Target: sensor domain-containing diguanylate cyclase from Paenibacillus

Target sequence: MQPSPSGHDVFFRQLFDQSTDLIQGITLDYNLAYISPSCSTLLKRSPEDLLGQPCYSHIYEDDLIRFQQAVEQLIHEQIPFHLQYRYVQANGSLIWLESKGSLIQIEHNLTGVGFITRDISEHKSIEENLTQMAYYDSLTTLPNRRLFQDRYYQSLLAAKRYQRKMALLYLDLDDFKLINDHYGHAVGDDLLKMVAARLSHCVRDPDTVCRLGGDEFVILLQQFEQKEDIVKVSERVLDAISSRFVIQHHDIFITCSMGAAYYPHDGSDGNELLDIADAAMYQAKRSGKNDIKL

Starting minibinder: MKVRRYKLGDNLRLMYFRYKGYKVDVLVEKDGDDYYVGNYRILKDGDFVDLDLSLSELQDAVDEIEDVSEDKVAEVLKDIIEDKLNQ

This is the structural model for those sequences.
């Protein structure tokens, strides 16, 4: 007396066939022996096109060696397969897949490998968005304080190693609160976006412009020869920011106050240079605004 | 060389071209159907090139465009900057 093998087999087959996860079975020669119908949706490929072919036929080129090695380790070293990798769909598009694989034994004989695979493309997109939120200002898309600190200390290390000069410009918009109070925050936000764009055009490619928050910005200058180069950048910034903005049919005029510090002239300690630049910026605000203090 | 254009945001456009080894970036600010020159920079071999050409002069040229469009703005700005670089 045994349960009907065909009854259990049909039930499990239908369960696998109805799963939205991709279910695959491969032989020890790495060829697909079973693939669930969800491959038509997930991979844009029919089972007929995939059965009998190597399981790695459409793995993205840069992931192929990792995939093959993981399968080899599962089969020969019994190390569980768990891998995230890219797959090339029939239309040429890439998707991110995550597979977990285990050995299949029938009557104590190793027969093949089973994979359960899911689409993780949405998860990867969320991780990318979190990275953008962690390191970039959401309003201006400039580097934020965290990314600035990383770049600043790396730049300082490089300047010490290669005996190069480096400078900081701290910048604060003068009377930005009055813009918000008079025109509203939507205009103020548009002003910040335009300021960020104008600042980016005041520097060279290796230089960095960051927004620290509110109306505060910092500029990291690298590989300059003379203090006069810092002054020229500062004058470009003062001129660019003091030029008229047109936002929502309003003519808006604003200025900025800046303070600079530079390696090695002002010191070699990273925190001390930050303090010097900040103090100089504060002096510019107190002594009339629309200016730079070195 | 044709001006390449990039949308940086709803009201921001980057207009880029090369000319005789110069790299030219022009920041164009948009308000409705009106166009304003917000800034520009010119680099050669990674260094700034100081050009005797004010934002007001660039804006005057943009303001003279009939039936203004981004294409026309890009062409006018390219022409005036290239002419100045030839001096």
């Amino acid at each position: 007396m045994q349960p009907s093998p065909s009854g259990h087999d049909v039930f499990f087959r239908q369960l696998f066939d109805q799963s939205t996860d991709l279910i695959q079975g491969i032989t020890l020669d790495y060829n697909l022996a079973y693939i669930s119908p969800s491959c038509s949706t997930l991979l844009k490929r029919s089972p007929e096109d995939l059965l009998g072919q190597p399981c790695y036929s459409h793995i993205y080129e840069d992931d192929l060696i990792r995939f093959q090695q993981a399968v080899e380790q599962l089969i020969h070293e019994q190390i569980p397969f768990h891998l995230q990798y890219r797959y090339v769909q029939a239309n040429g598009s890439l998707i991110w897949l995550e597979s977990k694989g285990s050995l299949i034994q029938i009557e104590h004989n190793l027969t093949g490998v089973g994979f359960i695979t899911r689409d993780i493309s949405e998860h990867k997109s969320i991780e990318e968005n979190l990275t953008q939120m962690a390191y970039y200002d959401s309003l201006t898309t400039l580097p934020n304080r965290r990314l600035f600190q990383d770049r600043y200390y790396q730049s300082l290390l490089a300047a010490k190693r290669y005996q190069r000069k480096m400078a900081l410009l701290y910048l604060d918009l003068d009377d930005f609160k009055l813009i918000n109070d008079h025109y509203g925050h939507a205009v103020g936000d548009d002003l910040l976006k335009m300021v960020a764009a104008r600042l980016s055009h005041c520097v060279r490619d290796p230089d960095t412009v960051c927004r620290l928050g509110g109306d505060e910005f910092v500029i990291l200058l690298q590989q300059f020869e003379q203090k006069e180069d810092i002054v020229k950048v500062s004058e470009r910034v003062l001129d660019a920011i003091s030029s008229r903005f047109v936002i929502q049919h309003h003519d808006i005029f604003i200025t900025c106050s800046m303070g600079a510090a530079y390696y090695p002239h002002d010191g070699s300690d990273g925190n001390e240079l930050l303090d010097i630049a900040d103090a100089a910026m504060y002096q510019a605000k107190r002594s009339g605004k629309n200016d730079i203090k070195l | 060389m044709k001006v390449r254009r990039y949308k940086l945001g709803d009201n921001l456009r980057l207009m880029y071209f090369r000319y005789k080894g110069y790299k030219v970036d022009v920041l164009v600010e948009k308000d409705g159907d009106d166009y304003y020159v917000g800034n520009y920079r010119i680099l050669k071999d990674g260094d700034f090139v100081d050009l005797d050409l004010s934002l007001s002069e660039l804006q005057d040229a943009v303001d003279e465009i009939e039936d203004v469009s981004e294409d026309k703005v890009a062409e006018v700005l390219k022409d005036i900057i290239e002419d100045k670089l030839n001096q």

All structures and shifts in binding described here are computed predictions, unconfirmed by measurement.

## Variant 1: N39T

Problem: Is predicted binding preserved, improved, or reduced following N39T in the starting binder?

Solution: Greatly reduced. On the binder's fourth strand, N39 lies against target R198 and H201 and hydrogen bonds to the R198 backbone. With threonine, no reliable binding pose emerges, perhaps because its shorter, branched side chain cannot reach that backbone. The starting design remains the running best.

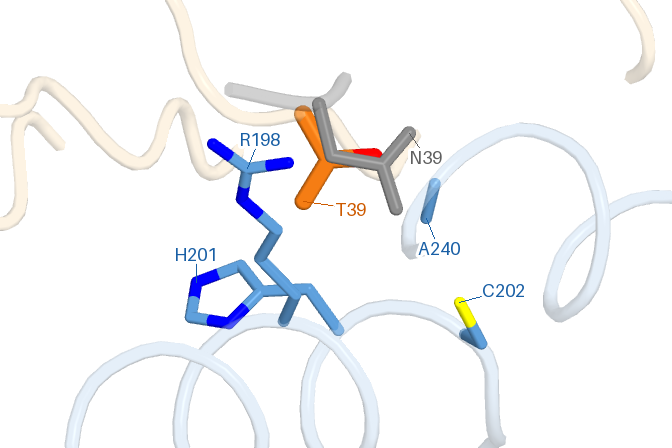
N39T with target R198, H201, C202 and A240, showing the old side chain in gray, the new one in orange and target residues in blue. Only one of the repeated predictions is pictured each time, with dashes for its possible hydrogen bonds; a bond that most other predictions lack is treated as absent in the text.

## Variant 2: E29M

Problem: Is modelled binding lower or higher after E29M?

Solution: Much lower. Binder E29, on the third strand, rests against target M194 and forms a salt bridge with target R198. Methionine could suit the nonpolar M194 but cannot pair with a charge, which may be why the binder's placement becomes uncertain. E29 stays.

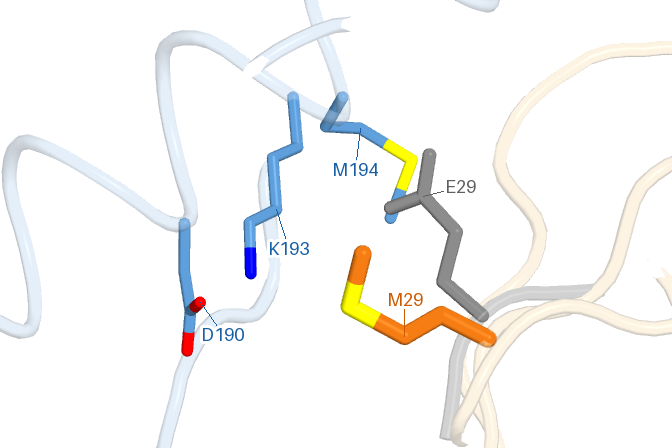
E29M with target D190, K193 and M194, the old binder overlaid on the new pose.

## Variant 3: D60E

Problem: Can you tell whether predicted binding gets worse or better with D60E?

Solution: Better, most likely. The change lengthens an acidic side chain in the binder's first helix. Neither residue touches the target consistently, so contacts do not explain the gain. D60E joins the running best.

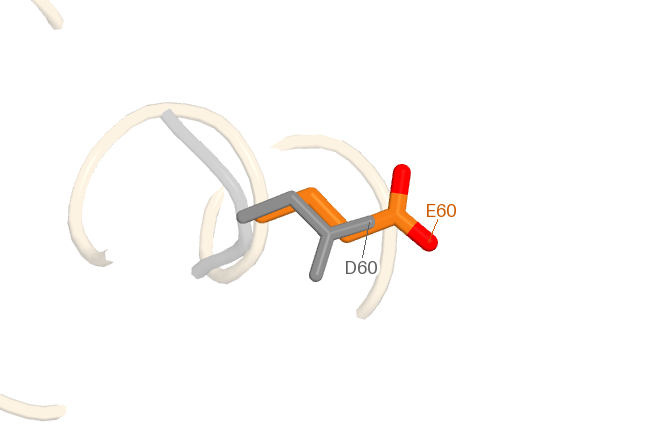
D60E, with no target residue near enough to draw.

## Variant 4: L8P

Problem: Is L8P expected to improve binding, or is it a liability?

Solution: It improves predicted binding. L8, in a binder loop, has no lasting target contact, whereas proline nestles against target L139, T140, T141 and K193. Binder D31 also gains packing against target Q248. Proline's ring restricts the backbone and may hold the loop in a shape that fits this patch. L8P is carried forward with D60E.

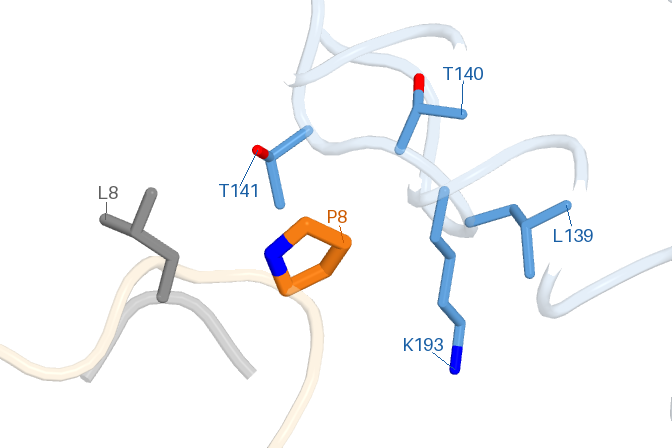
L8P with target L139, T140, T141 and K193, the old binder overlaid on the new pose.

## Variant 5: G38E

Problem: Is computed binding preserved, improved, or reduced following G38E?

Solution: Sharply reduced. G38, on the binder's fourth strand, only grazes target R198. Glutamate might seem a natural partner for that arginine, yet the variant cannot be placed with confidence. Possibly there is no room for the side chain, or the strand needs glycine's flexibility. G38 stays.

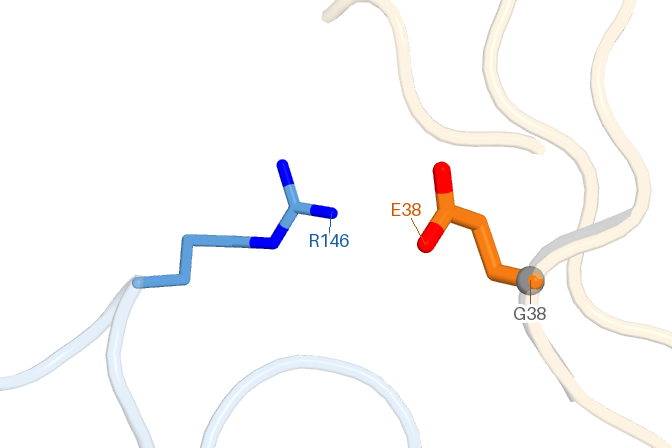
G38E with target R146, the old binder overlaid on the new pose.

## Variant 6: E29R

Problem: Is predicted binding lower or higher after E29R?

Solution: Far lower. The change reverses the charge of the binder residue that pairs with target R198, and no dependable pose results. Trading a salt bridge for repulsion is a plausible cause, though neutral methionine suggests that losing the acid is damaging enough. The change is dropped.

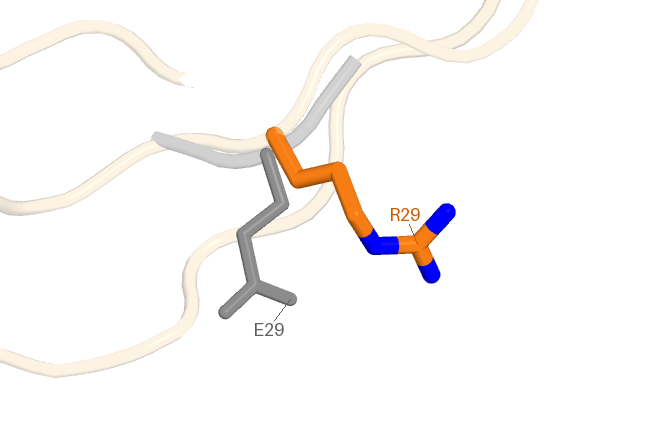
E29R, the old binder overlaid on the new pose, with no target residue near enough to draw.

## Variant 7: E29D

Problem: Can you tell whether modelled binding gets worse or better with E29D?

Solution: Much worse, most likely. Aspartate keeps the contact with target M194 and the salt bridge to R198, and adds a hydrogen bond to the target's V246 backbone. Binder D25, Y36 and R41 gain contacts with target H201, R244 and S200, respectively. However, binder D31 loses its hydrogen bonds to the backbone of target Q248 and H249, along with its packing against Q248. The shorter acid may shift the binder to reach R198, at D31's expense. E29 stays.

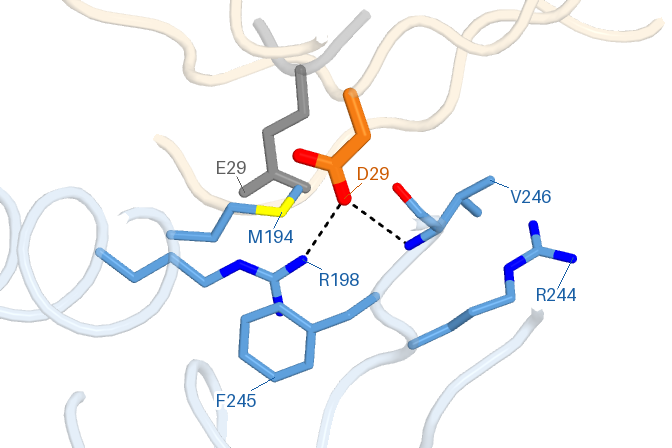
E29D with target M194, R198, R244, F245 and V246.

## Variant 8: L27Y

Problem: Does L27Y improve predicted binding, or is it a liability?

Solution: It's a serious liability. L27, on the binder's third strand, sits against A197, R198 and H201 of a target helix. Tyrosine leaves the binder without a convincing pose, probably because its large ring and polar tip do not fit where leucine does. L27 is retained.

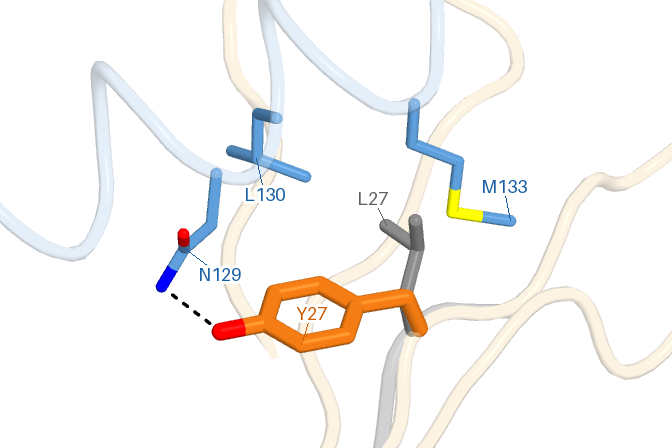
L27Y with target N129, L130 and M133, the old binder overlaid on the new pose.

## Variant 9: E29I

Problem: Is expected binding preserved, improved, or reduced following E29I?

Solution: Strongly reduced. Isoleucine generally suits strands, but it cannot replace the salt bridge from binder E29 to target R198, and the pose becomes unreliable. Together, the changes here suggest that both glutamate's charge and its reach matter. The running best is unchanged.

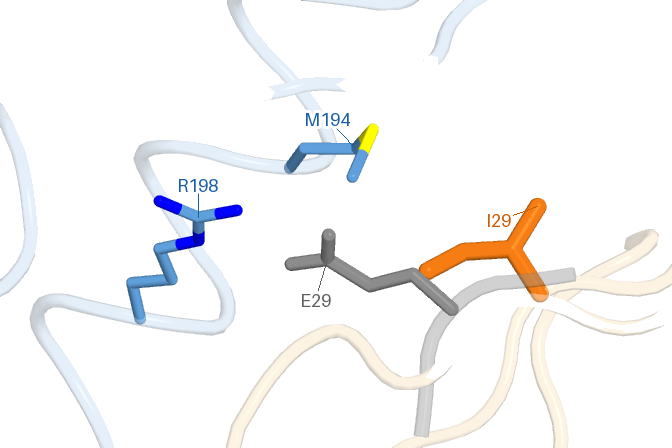
E29I with target M194 and R198.

## Variant 10: L51V

Problem: Is computed binding lower or higher after L51V?

Solution: Higher. A binder loop receives a smaller nonpolar side chain. Neither leucine nor valine makes persistent contact with the target, so the interface offers no clear explanation. L51V joins D60E and L8P in the running best.

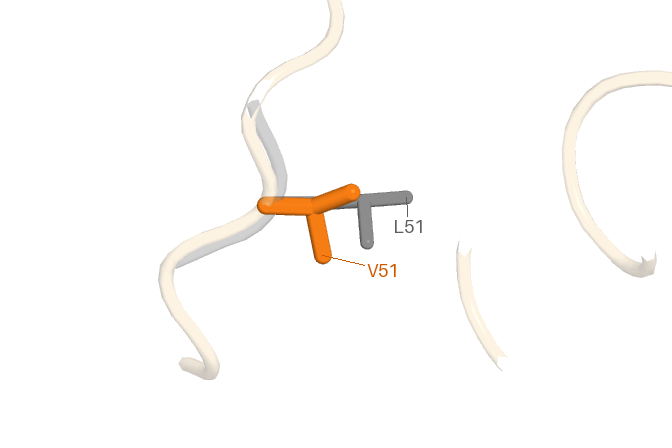
L51V, with no target residue near enough to draw.

## Variant 11: D25S

Problem: Can you tell whether predicted binding gets worse or better with D25S?

Solution: Far worse, most likely. D25, on the binder's third strand, just brushes target H201. Serine makes a hydrogen bond to that histidine, but binder Y6 loses its packing against it. The new bond may be poor compensation for the lost aromatic contact or negative charge. D25 stays.

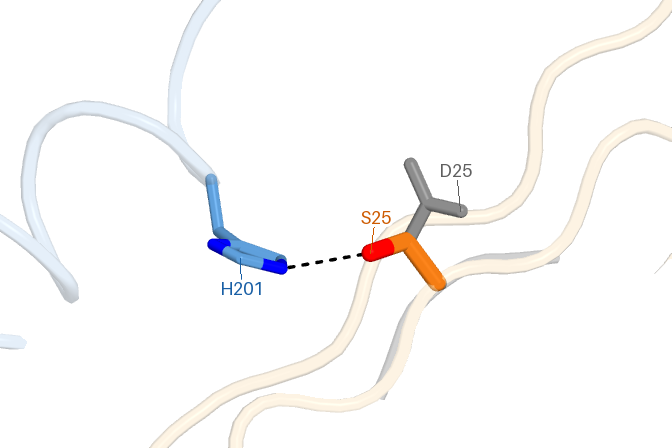
D25S with target H201.

## Variant 12: P8Y

Problem: Does P8Y improve modelled binding, or is it a liability?

Solution: It's a major liability. In the running best, binder P8 touches target L139, T140 and K193, while tyrosine finds no steady partner. Binder Y6 also leaves target A197 and H201, although binder L12 gains contact with the former and L14 with the latter. The loop probably rearranges around the bulky replacement. P8 is kept.

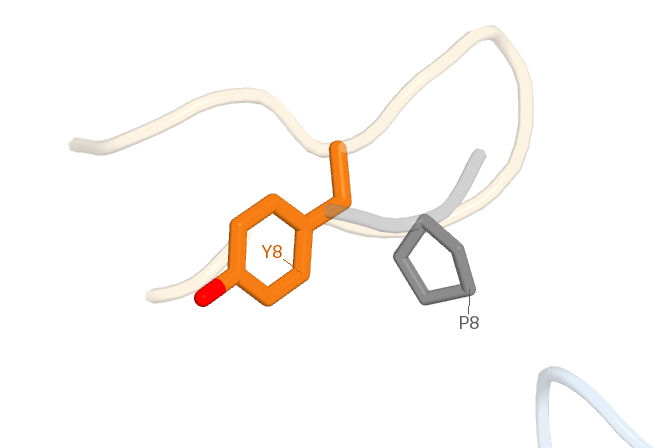
P8Y, the old binder overlaid on the new pose, with no target residue near enough to draw.

## Variant 13: F48R

Problem: Is predicted binding preserved, improved, or reduced following F48R?

Solution: Greatly reduced. F48, in a binder loop, lays its ring against target C202, V203, R204 and R236. Arginine still touches R204 and R236 and hydrogen bonds to the target's H201 backbone, but gives up C202 and V203 and brings positive charge close to R236. Lost packing and repulsion probably outweigh the new bond. F48 stays.

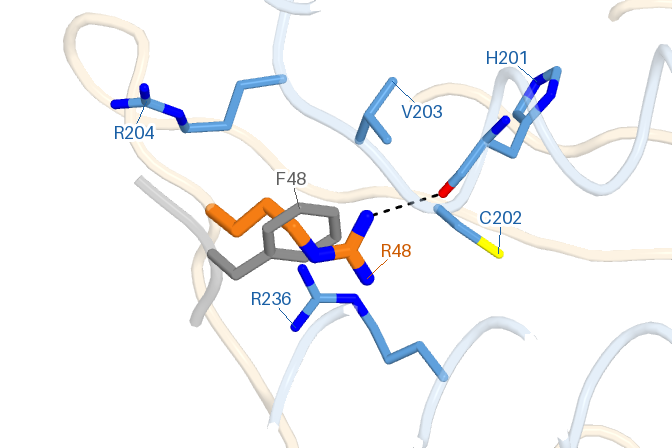
F48R with target H201, C202, V203, R204 and R236.

## Variant 14: P8I

Problem: Is expected binding lower or higher after P8I?

Solution: Much lower. Isoleucine does not maintain proline's contacts with target L139, T140 and K193. Binder Y6 again loses target A197 and H201, and binder N39 no longer packs against target R198. Being nonpolar is apparently not enough at this position, so P8 remains.

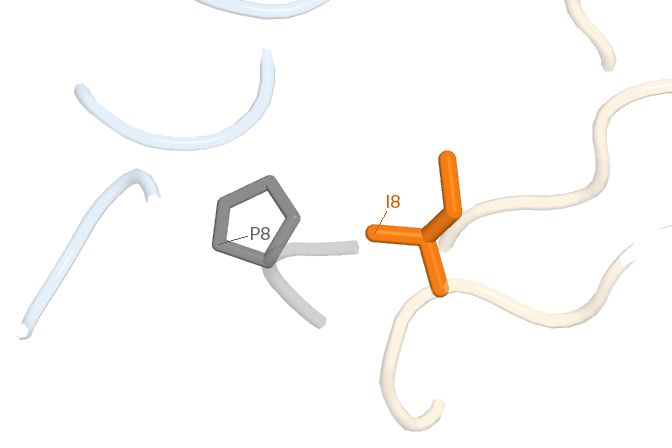
P8I, the old binder overlaid on the new pose, with no target residue near enough to draw.

## Variant 15: P8Q

Problem: Can you tell whether computed binding gets worse or better with P8Q?

Solution: Most likely neither. Glutamine hydrogen bonds to the target's T140 backbone and to T141, lies against T141 and K193, and bonds to K193 through its own backbone. Binder L12 gains contact with target A197, while binder Y6 loses target H201. The polar contacts seem to make up for proline's fit, so a rigid ring is apparently not essential. With no clear gain, the running best keeps P8.

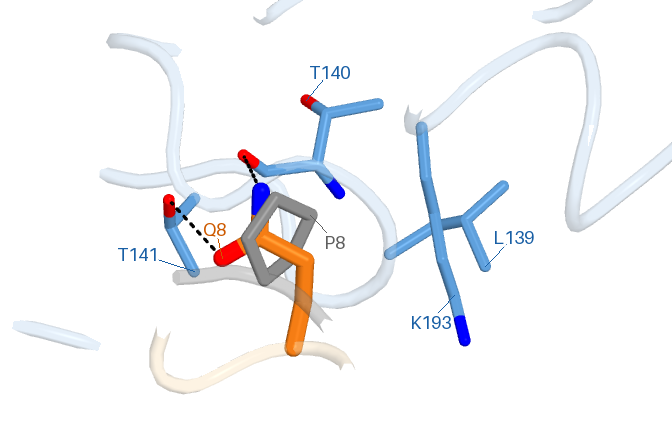
P8Q with target L139, T140, T141 and K193.

## What this target wants

The best design overall carries L8P, L51V and D60E, and is predicted to bind far better than the start.

Final sequence: MKVRRYKPGDNLRLMYFRYKGYKVDVLVEKDGDDYYVGNYRILKDGDFVDVDLSLSELQEAVDEIEDVSEDKVAEVLKDIIEDKLNQ

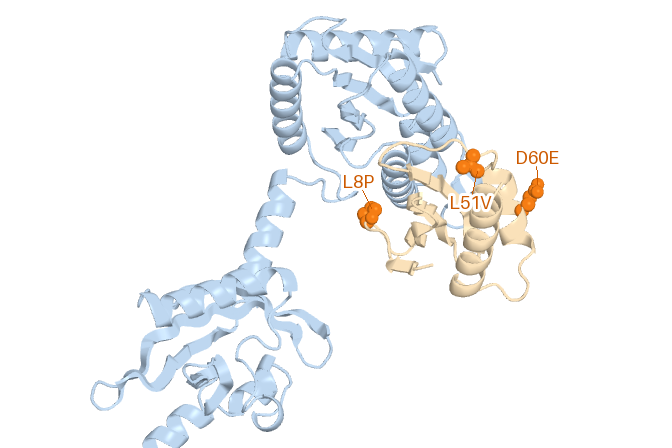
The final complex, with the target pale blue, the binder pale orange and the side chains changed by L8P, L51V and D60E as orange spheres.

The predictions favor a binder whose strands cover the target helix from M194 to H201. There they prefer leucine at binder position 27, glutamate at 29 to pair with target R198, glycine at 38 and asparagine at 39 to reach the R198 backbone. Binder Y6 adds packing against target A197 and H201, and aspartate is preferred over serine at binder position 25.

Nearby, the modelled interface uses the aromatic ring of binder F48 against target C202, V203, R204 and R236. Binder K23 and R41 pair with target D205, and binder D47 with target R204. Binder D31 hydrogen bonds to target Q248 and H249, while binder Y36 rests on target V246. Of these binder residues, only F48 is tested by a change.

At binder position 8, the predictions favor proline or glutamine, which both engage the target around T140 and K193, over leucine, isoleucine or tyrosine. They also favor binder V51 and E60, for reasons the contacts do not reveal. They count against shortening or removing the acid at binder position 29, adding bulk at 27 or 38, placing positive charge beside target R236, and gaining a hydrogen bond at the cost of a well-fitted set of contacts.